# Fitting an antibody to ATP synthase subunit epsilon

This site on the epsilon subunit of Spiroplasma F0F1 ATP synthase mixes acidic, basic and aromatic side chains across strands and loops. A binder must cover the nonpolar surface while compensating charged groups for the water they lose.

Target: MSGLRLKIITPNGIYLDKEVEYVNTQTVAGDMTIYSRHASIVSTLKIGVVKYATDKGIQYVHVHRGLLRVNQNQVLILSQWLYLVDEKGKKTGEKF

Starting antibody Fv: VH: EVQLVESGGGLVQPGGSLRLSCAASGFTVSEYFMSWVRQAPGKGLEWVSLILLGGDTNYADSVKGRFIISRDNSKNTLYLQMNSLRAEDTAVYYCARAETLVKMDVWGQGTTVTVSS VL: DIQLTQSPSFLSASVGDRVTITCRASQGIGTRLAWYQQKPGKAPKLLIYGADSLESGVPSRFSGSGSGTEFKLTISSLQPEDFATYYCQQGDLSFTLTFGQGTRLEIK

Structure prediction before any mutation:
Amino acid sequence: MSGLRLKIITPNGIYLDKEVEYVNTQTVAGDMTIYSRHASIVSTLKIGVVKYATDKGIQYVHVHRGLLRVNQNQVLILSQWLYLVDEKGKKTGEKF
Amino acid sequence: EVQLVESGGGLVQPGGSLRLSCAASGFTVSEYFMSWVRQAPGKGLEWVSLILLGGDTNYADSVKGRFIISRDNSKNTLYLQMNSLRAEDTAVYYCARAETLVKMDVWGQGTTVTVSS
Amino acid sequence: DIQLTQSPSFLSASVGDRVTITCRASQGIGTRLAWYQQKPGKAPKLLIYGADSLESGVPSRFSGSGSGTEFKLTISSLQPEDFATYYCQQGDLSFTLTFGQGTRLEIK
């Protein structure tokens, strides 16, 4: 059974390439939660928080000026830069 | 404080229907996976149903077509509509929040359903 | 569907013992496994998630290990309050969940 694969890339390289349970994002076309078997989409991301879950828990990443591509079970986020945040949006990691 | 409280269990005849409720407090139900899990007397845990953040649902084969999981976000409440009940549906029914598919971290106290003539 | 088989189904042990319970999956599940404790008349309580991560508030004598098809729950020094039934649970990325049949742990 194919799961959902999330890849997050900035000019500094690949930040994340992992199986996830879902990805929640904010796009200029609207907010969305992506699961496996989601329809294909390309959209501009708003500056804001991307939330994703793995078997180890939920992670939150603040992304800046990016693109979202969903195709089959692949989610690609391209962002100029990002940093980790907690569930309240407070920065917890360095800029990537 | 995070809490789940189930209600709506009772005695029902075979072929009958019953709706279980699970009131959530301290968190927003639409931000988590929510699940029903049951346990027949003297038996182990059996997963029943899951509702995803976006509202999609999935069910165990044993209840598919008879049970409907739903939620009302304005009341922060999860439901399980049980139709065409059978004796083997007799169990304690638990409502659970899941942060991930392998982290059911909050459980209610359970509500008992008895299907008997 | 993915089946989980626990061994042993029943275990008798003494306070202070090291106890290991095994869960085997019918196919590879990565680290997508949780362990729960349940006492009679009570709801299950999460112990371990993601195969090896200890839930907040759970004593450190509990630990989990494994990946793929074989997983273990270990209690390093059994305490009187640990007598309970233990369940493993997997969460498939197609959103089907499964519990093992349970392991009942009793005091010797």

All structures and mutation effects here are computed, not measured. H: and L: mark the antibody's heavy and light chains, each numbered sequentially, and unprefixed residues belong to the target. Each trial modifies the incumbent, the best design so far.

## Trial 1

Q: What follows from changing H:glutamate 31 to tyrosine (CDR-H1) and H:leucine 101 to arginine (CDR-H3)?

A: Predicted affinity is far lower, and the starting design stays. Originally, H:Glu31 makes a backbone hydrogen bond to Lys51, while H:Leu101 rests against Glu21 and makes a backbone hydrogen bond to it. The variant cannot be placed reliably, so there is no evidence that arginine pairs with that acid.

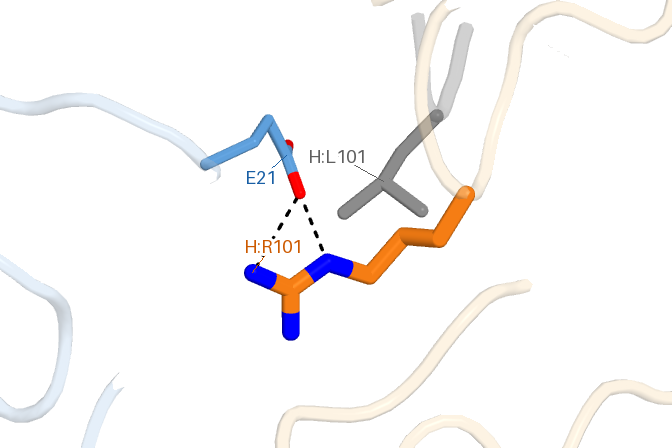
H:leucine 101 to arginine near Glu21, with the old side chain gray, the new one orange and the target blue. Here and below, any dashes link polar atoms that lie close in one sampled model; some don't hold up in repeat predictions, and the text doesn't count them.

## Trial 2

Q: How do L:tyrosine 49 to leucine (framework) and L:glycine 50 to arginine (CDR-L2) fare?

A: The calculation strongly disfavors them. In the incumbent, L:Tyr49 lies against Lys56 and L:Gly50 makes a backbone hydrogen bond to it. No dependable complex emerges, perhaps because an aromatic face disappears as a bulky positive group arrives beside the lysine.

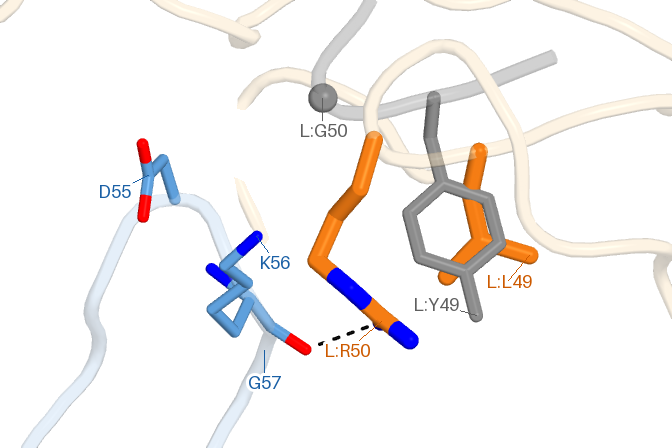
L:tyrosine 49 to leucine and L:glycine 50 to arginine near Asp55, Lys56 and Gly57.

## Trial 3

Q: What about H:leucine 53 to isoleucine (CDR-H2) with L:serine 94 to glutamate (CDR-L3)?

A: The pair ranks far lower. H:Leu53 normally nestles against Tyr22 and makes a backbone hydrogen bond to Tyr35, while L:Ser94 only grazes Met1. The new binding geometry is uncertain. Isoleucine branches nearer the backbone and may fit poorly, but the added charge could also be responsible.

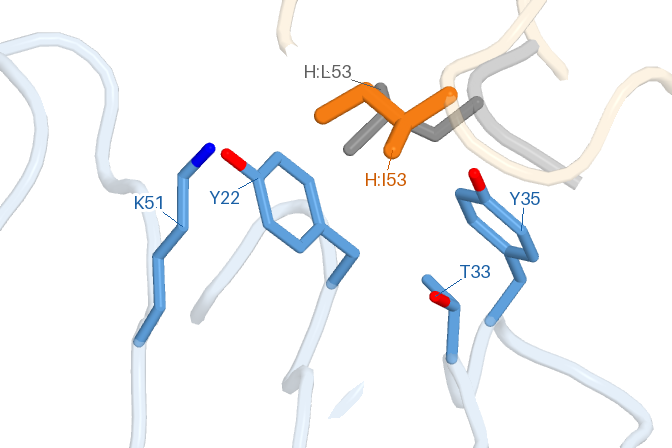
H:leucine 53 to isoleucine near Tyr22, Thr33, Tyr35 and Lys51.

## Trial 4

Q: What happens with H:glycine 54 to arginine (CDR-H2) and H:leucine 101 to proline?

A: They are predicted to diminish binding sharply, and the resulting pose is unreliable. The original residues make backbone hydrogen bonds to Tyr35 and Glu21, respectively. Proline lacks an amide hydrogen and arginine cannot easily adopt all of glycine's conformations, so either might disturb these bonds.

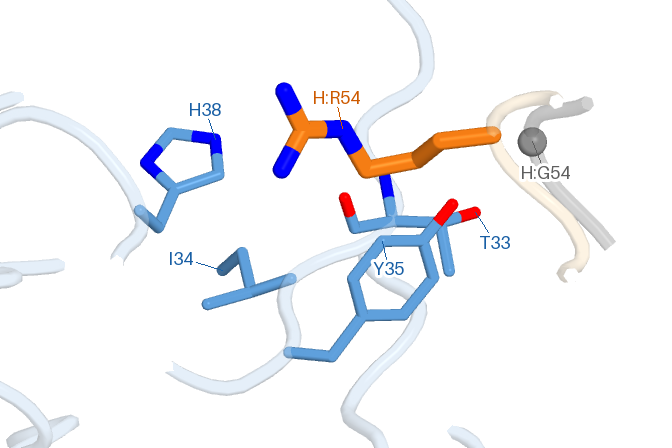
H:glycine 54 to arginine near Thr33, Ile34, Tyr35 and His38.

## Trial 5

Q: How does H:glutamate 31 to lysine combine with H:leucine 53 to isoleucine?

A: Predicted affinity is lower. Without a trustworthy pose, the fate of the Lys51, Tyr22 and Tyr35 contacts is unknown. The new lysine might repel Lys51. Isoleucine has now appeared in two losing variants, though never alone.

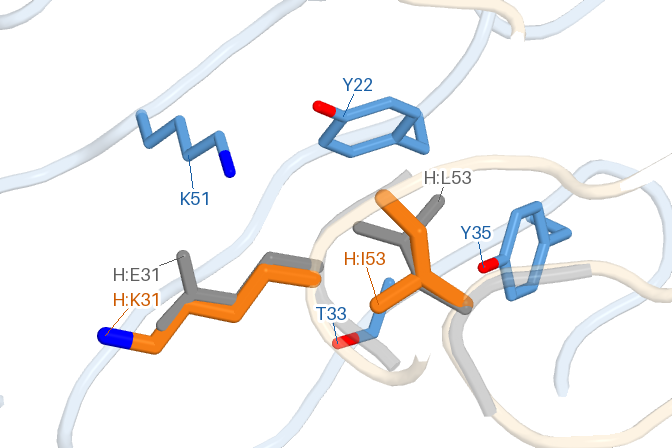
H:glutamate 31 to lysine and H:leucine 53 to isoleucine near Tyr22, Thr33, Tyr35 and Lys51.

## Trial 6

Q: What comes of H:glutamate 99 to glycine (CDR-H3) and L:serine 53 to tyrosine (CDR-L2)?

A: This variant ranks lower. In the incumbent, H:Glu99 leans on Ile58 and L:Ser53 skims Lys56. The new arrangement is unresolved, but glycine could loosen the loop, or tyrosine could crowd the lysine.

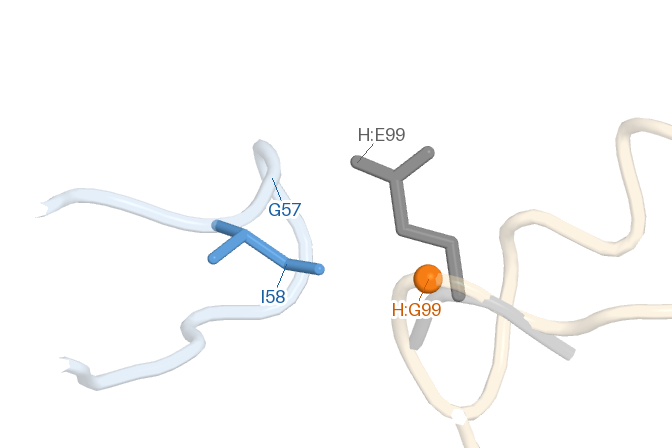
H:glutamate 99 to glycine near Gly57 and Ile58.

## Trial 7

Q: How do H:leucine 53 to proline and L:serine 53 to aspartate compare with the incumbent?

A: They are heavily disfavored by the calculation, which finds no convincing placement. Aspartate could in principle attract Lys56, but proline may distort the loop that meets Tyr22 and Tyr35. Their effects cannot be separated.

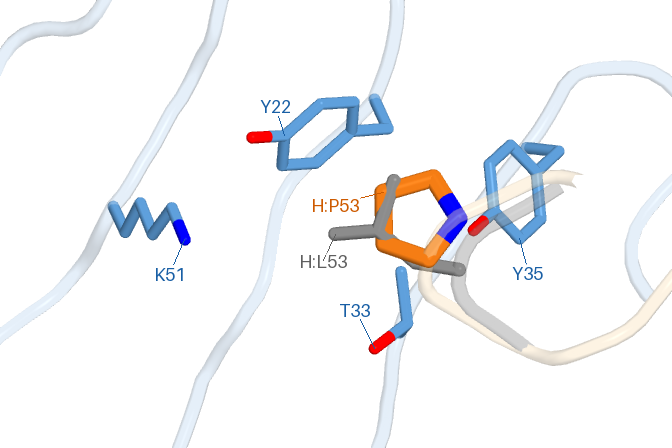
H:leucine 53 to proline near Tyr22, Thr33, Tyr35 and Lys51.

## Trial 8

Q: What results from H:lysine 103 to arginine (CDR-H3) and L:serine 53 to methionine?

A: Predicted affinity is higher, and both mutations enter the incumbent. L:Met53 settles against Lys56, which serine hardly reached; its flexible side chain may suit the lysine's hydrocarbon stem. Neither residue at H:103 has a lasting target contact, although an indirect contribution remains possible.

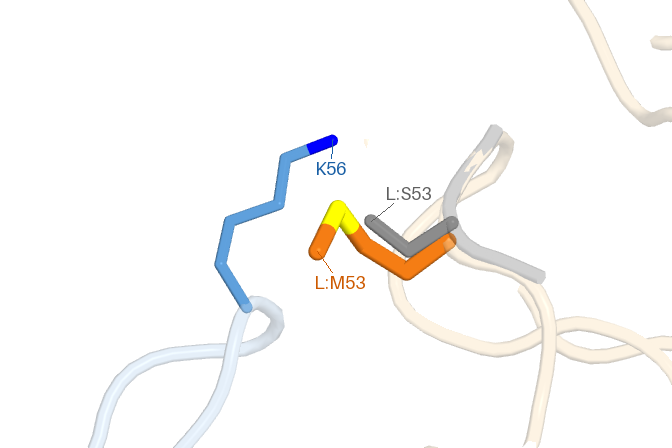
L:serine 53 to methionine beside Lys56.

## Trial 9

Q: What if H:arginine 103 to lysine accompanies L:methionine 53 to aspartate and L:aspartate 92 to threonine (CDR-L3)?

A: The combination ranks lower, so the trial 8 design stays. L:Asp53 keeps the contact with Lys56 and adds a salt bridge, while H:103 and L:92 have no persistent target contact before or after. Elsewhere, H:Glu99 gains a hydrogen bond to the Ile58 backbone and L:Arg32 loses its backbone hydrogen bond to Asp55. An extra salt bridge does not guarantee a better design.

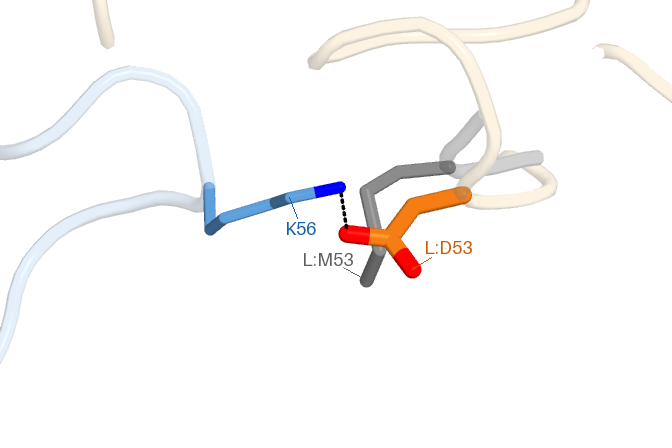
L:methionine 53 to aspartate beside Lys56.

## Trial 10

Q: What is the effect of H:threonine 100 to valine (CDR-H3), H:leucine 101 to serine and L:aspartate 52 to glycine (CDR-L2)?

A: Predicted affinity is much lower, with no credible pose. The original residues supply packing against Gly57, packing and a backbone hydrogen bond at Glu21, and a salt bridge to Lys56, respectively. Removing a hydroxyl, a nonpolar side chain and a charge together probably costs too much.

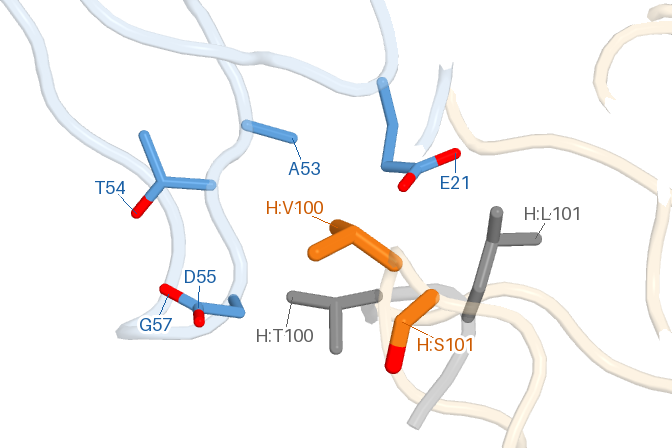
H:threonine 100 to valine and H:leucine 101 to serine near Glu21, Ala53, Thr54, Asp55 and Gly57.

## Trial 11

Q: What does L:glycine 30 to lysine (CDR-L1) do?

A: It is predicted to boost binding and joins the incumbent. Glycine has no stable target contact, whereas lysine reaches Glu19 to form a salt bridge. With no other mutation involved, this charge pairing is the likely cause, apparently outweighing the lost backbone hydrogen bond from H:Leu53 to Tyr35.

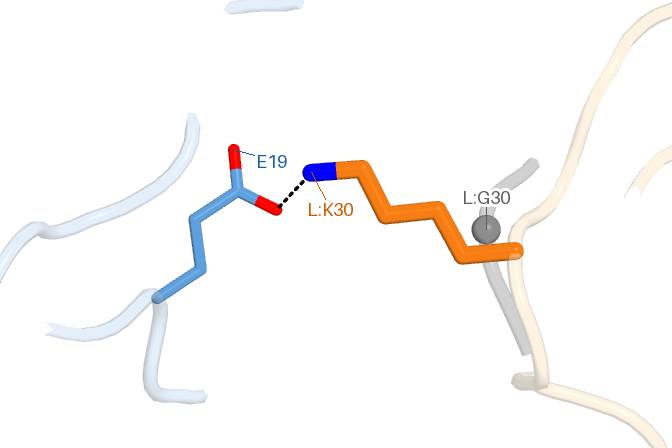
L:glycine 30 to lysine beside Glu19.

## Trial 12

Q: How do H:aspartate 56 to glutamine (CDR-H2) and L:leucine 93 to phenylalanine (CDR-L3) perform?

A: The calculation disfavors the pair, and neither is kept. Glutamine only brushes Tyr35, where aspartate packed, and phenylalanine covers Gly3, Glu19 and Glu21 as leucine did. H:Phe33 trades Glu21 for Tyr35, while H:Leu53 regains its bond to Tyr35 but leaves Thr33. These mixed shifts offer no clear explanation.

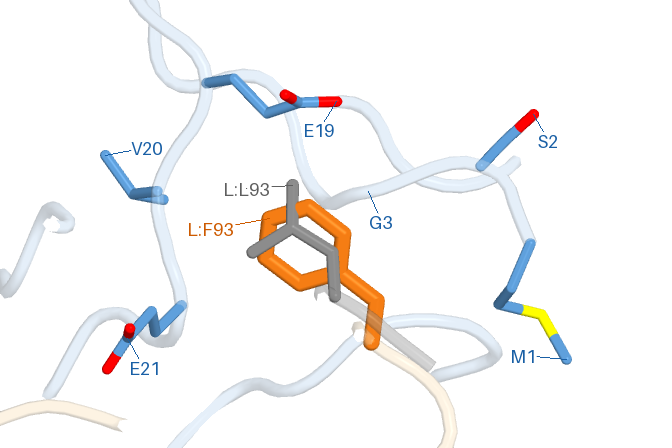
L:leucine 93 to phenylalanine near Met1, Ser2, Gly3 and Glu19 through Glu21.

## Trial 13

Q: What follows from H:threonine 100 to serine, L:methionine 53 to serine and L:leucine 93 to phenylalanine?

A: The variant ranks higher, and all three carry forward. H:Ser100 exchanges threonine's contacts with Thr54 and Gly57 for packing on Asp55 and a hydrogen bond to its backbone. L:Ser53 both touches and hydrogen-bonds to Lys56, and L:Phe93 extends leucine's coverage to Ser2.

Elsewhere, H:Glu31 regains its Lys51 bond, H:Tyr32 meets Ile58 and H:Phe33 meets Tyr35. H:Leu53 leaves Thr33, and L:Arg32 loses its Glu19 salt bridge and Asp55 bond. Small hydroxyl side chains may suit the Asp55–Lys56 loop, but no mutation earns individual credit.

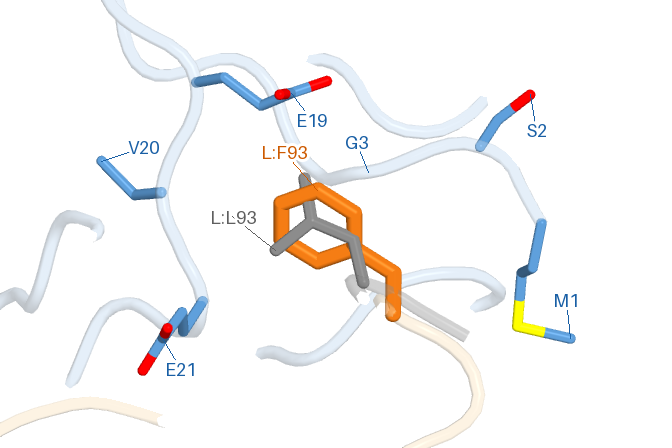
L:leucine 93 to phenylalanine near Met1, Ser2, Gly3 and Glu19 through Glu21.

## Trial 14

Q: What happens when H:aspartate 56 to glutamine is paired with H:glutamate 99 to leucine?

A: Predicted affinity is higher, making this the incumbent. H:Gln56 grazes Tyr35, where aspartate by now has no steady contact. H:Leu99 gives up glutamate's packing and hydrogen bond at Ile58, only lightly touching Ala53, Gly57 and Ile58. H:Leu53 returns to Thr33 and L:Arg32 rests on Asp55.

The mutated residues' contacts do not explain the gain, though shedding negative charge near an acid-bearing site may help. Both mutations from trial 12 are now present, suggesting that context matters.

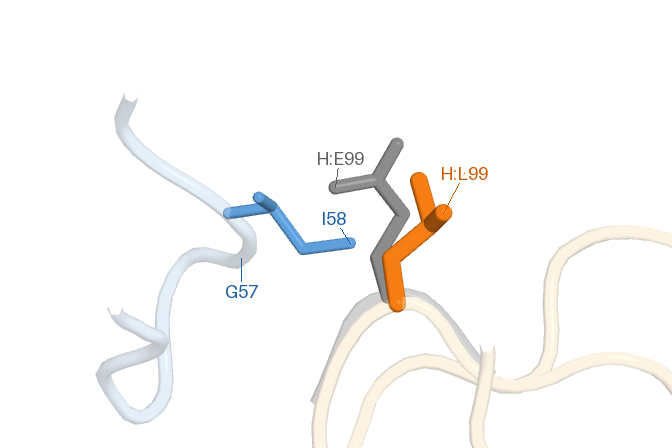
H:glutamate 99 to leucine near Gly57 and Ile58.

## Trial 15

Q: How do H:leucine 53 to valine, L:glycine 50 to lysine and L:phenylalanine 95 to histidine (CDR-L3) fare?

A: They rank far lower, and the complex cannot be modelled with confidence. Valine may fall short of leucine's reach to Tyr22 and Thr33, lysine may repel Lys56 where glycine hydrogen-bonded, and histidine offers Tyr35 a smaller, more polar ring. Any could contribute.

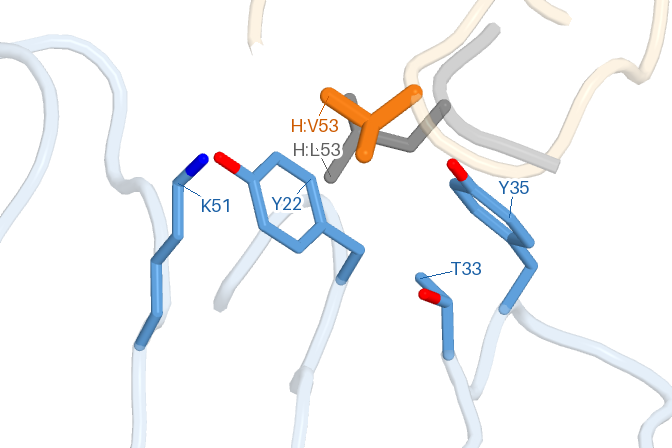
H:leucine 53 to valine, laid onto the earlier design's pose, near Tyr22, Thr33, Tyr35 and Lys51.

## What this target wants

The best design comes from trial 14. It ranks far above the start and has a confidently predicted interface.

Final sequence: VH: EVQLVESGGGLVQPGGSLRLSCAASGFTVSEYFMSWVRQAPGKGLEWVSLILLGGQTNYADSVKGRFIISRDNSKNTLYLQMNSLRAEDTAVYYCARALSLVRMDVWGQGTTVTVSS VL: DIQLTQSPSFLSASVGDRVTITCRASQGIKTRLAWYQQKPGKAPKLLIYGADSLESGVPSRFSGSGSGTEFKLTISSLQPEDFATYYCQQGDFSFTLTFGQGTRLEIK

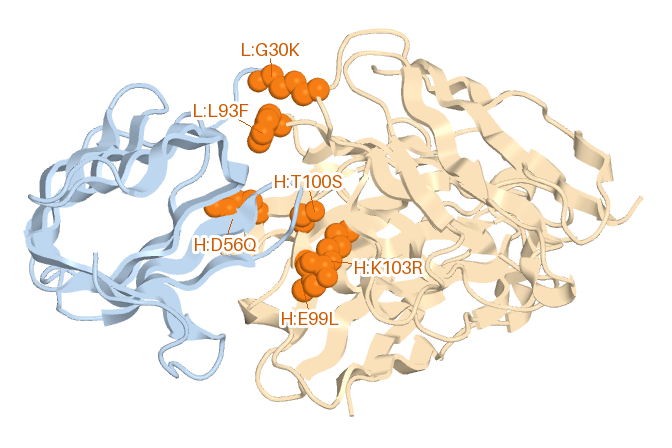
The final complex, with the target pale blue, the binder pale orange and side chains that differ from the start as orange spheres.

The predictions favor complementary charges: L:Lys30 at Glu19, the only isolated gain, along with L:Arg32 at Glu21 and L:Asp52 at Lys56. Around Asp55 and Lys56, they favor hydroxyls at H:Ser100, L:Thr31 and L:Ser53, a ring at L:Tyr49, no side chain at L:Gly50, and H:Arg103, which in the final model bonds to the Lys56 backbone.

Nonpolar side chains carry much of the rest. H:Phe33, H:Leu52, H:Leu53 and L:Phe95 cover the Tyr22–Tyr35 patch, H:Leu101 sits against Glu21, and L:Phe93 spans the N-terminus and Glu19 through Glu21.

The predictions argue against replacing H:Leu53 or H:Leu101, or putting a large positive residue at L:50. Every such variant ranks lower, although each also carries other mutations.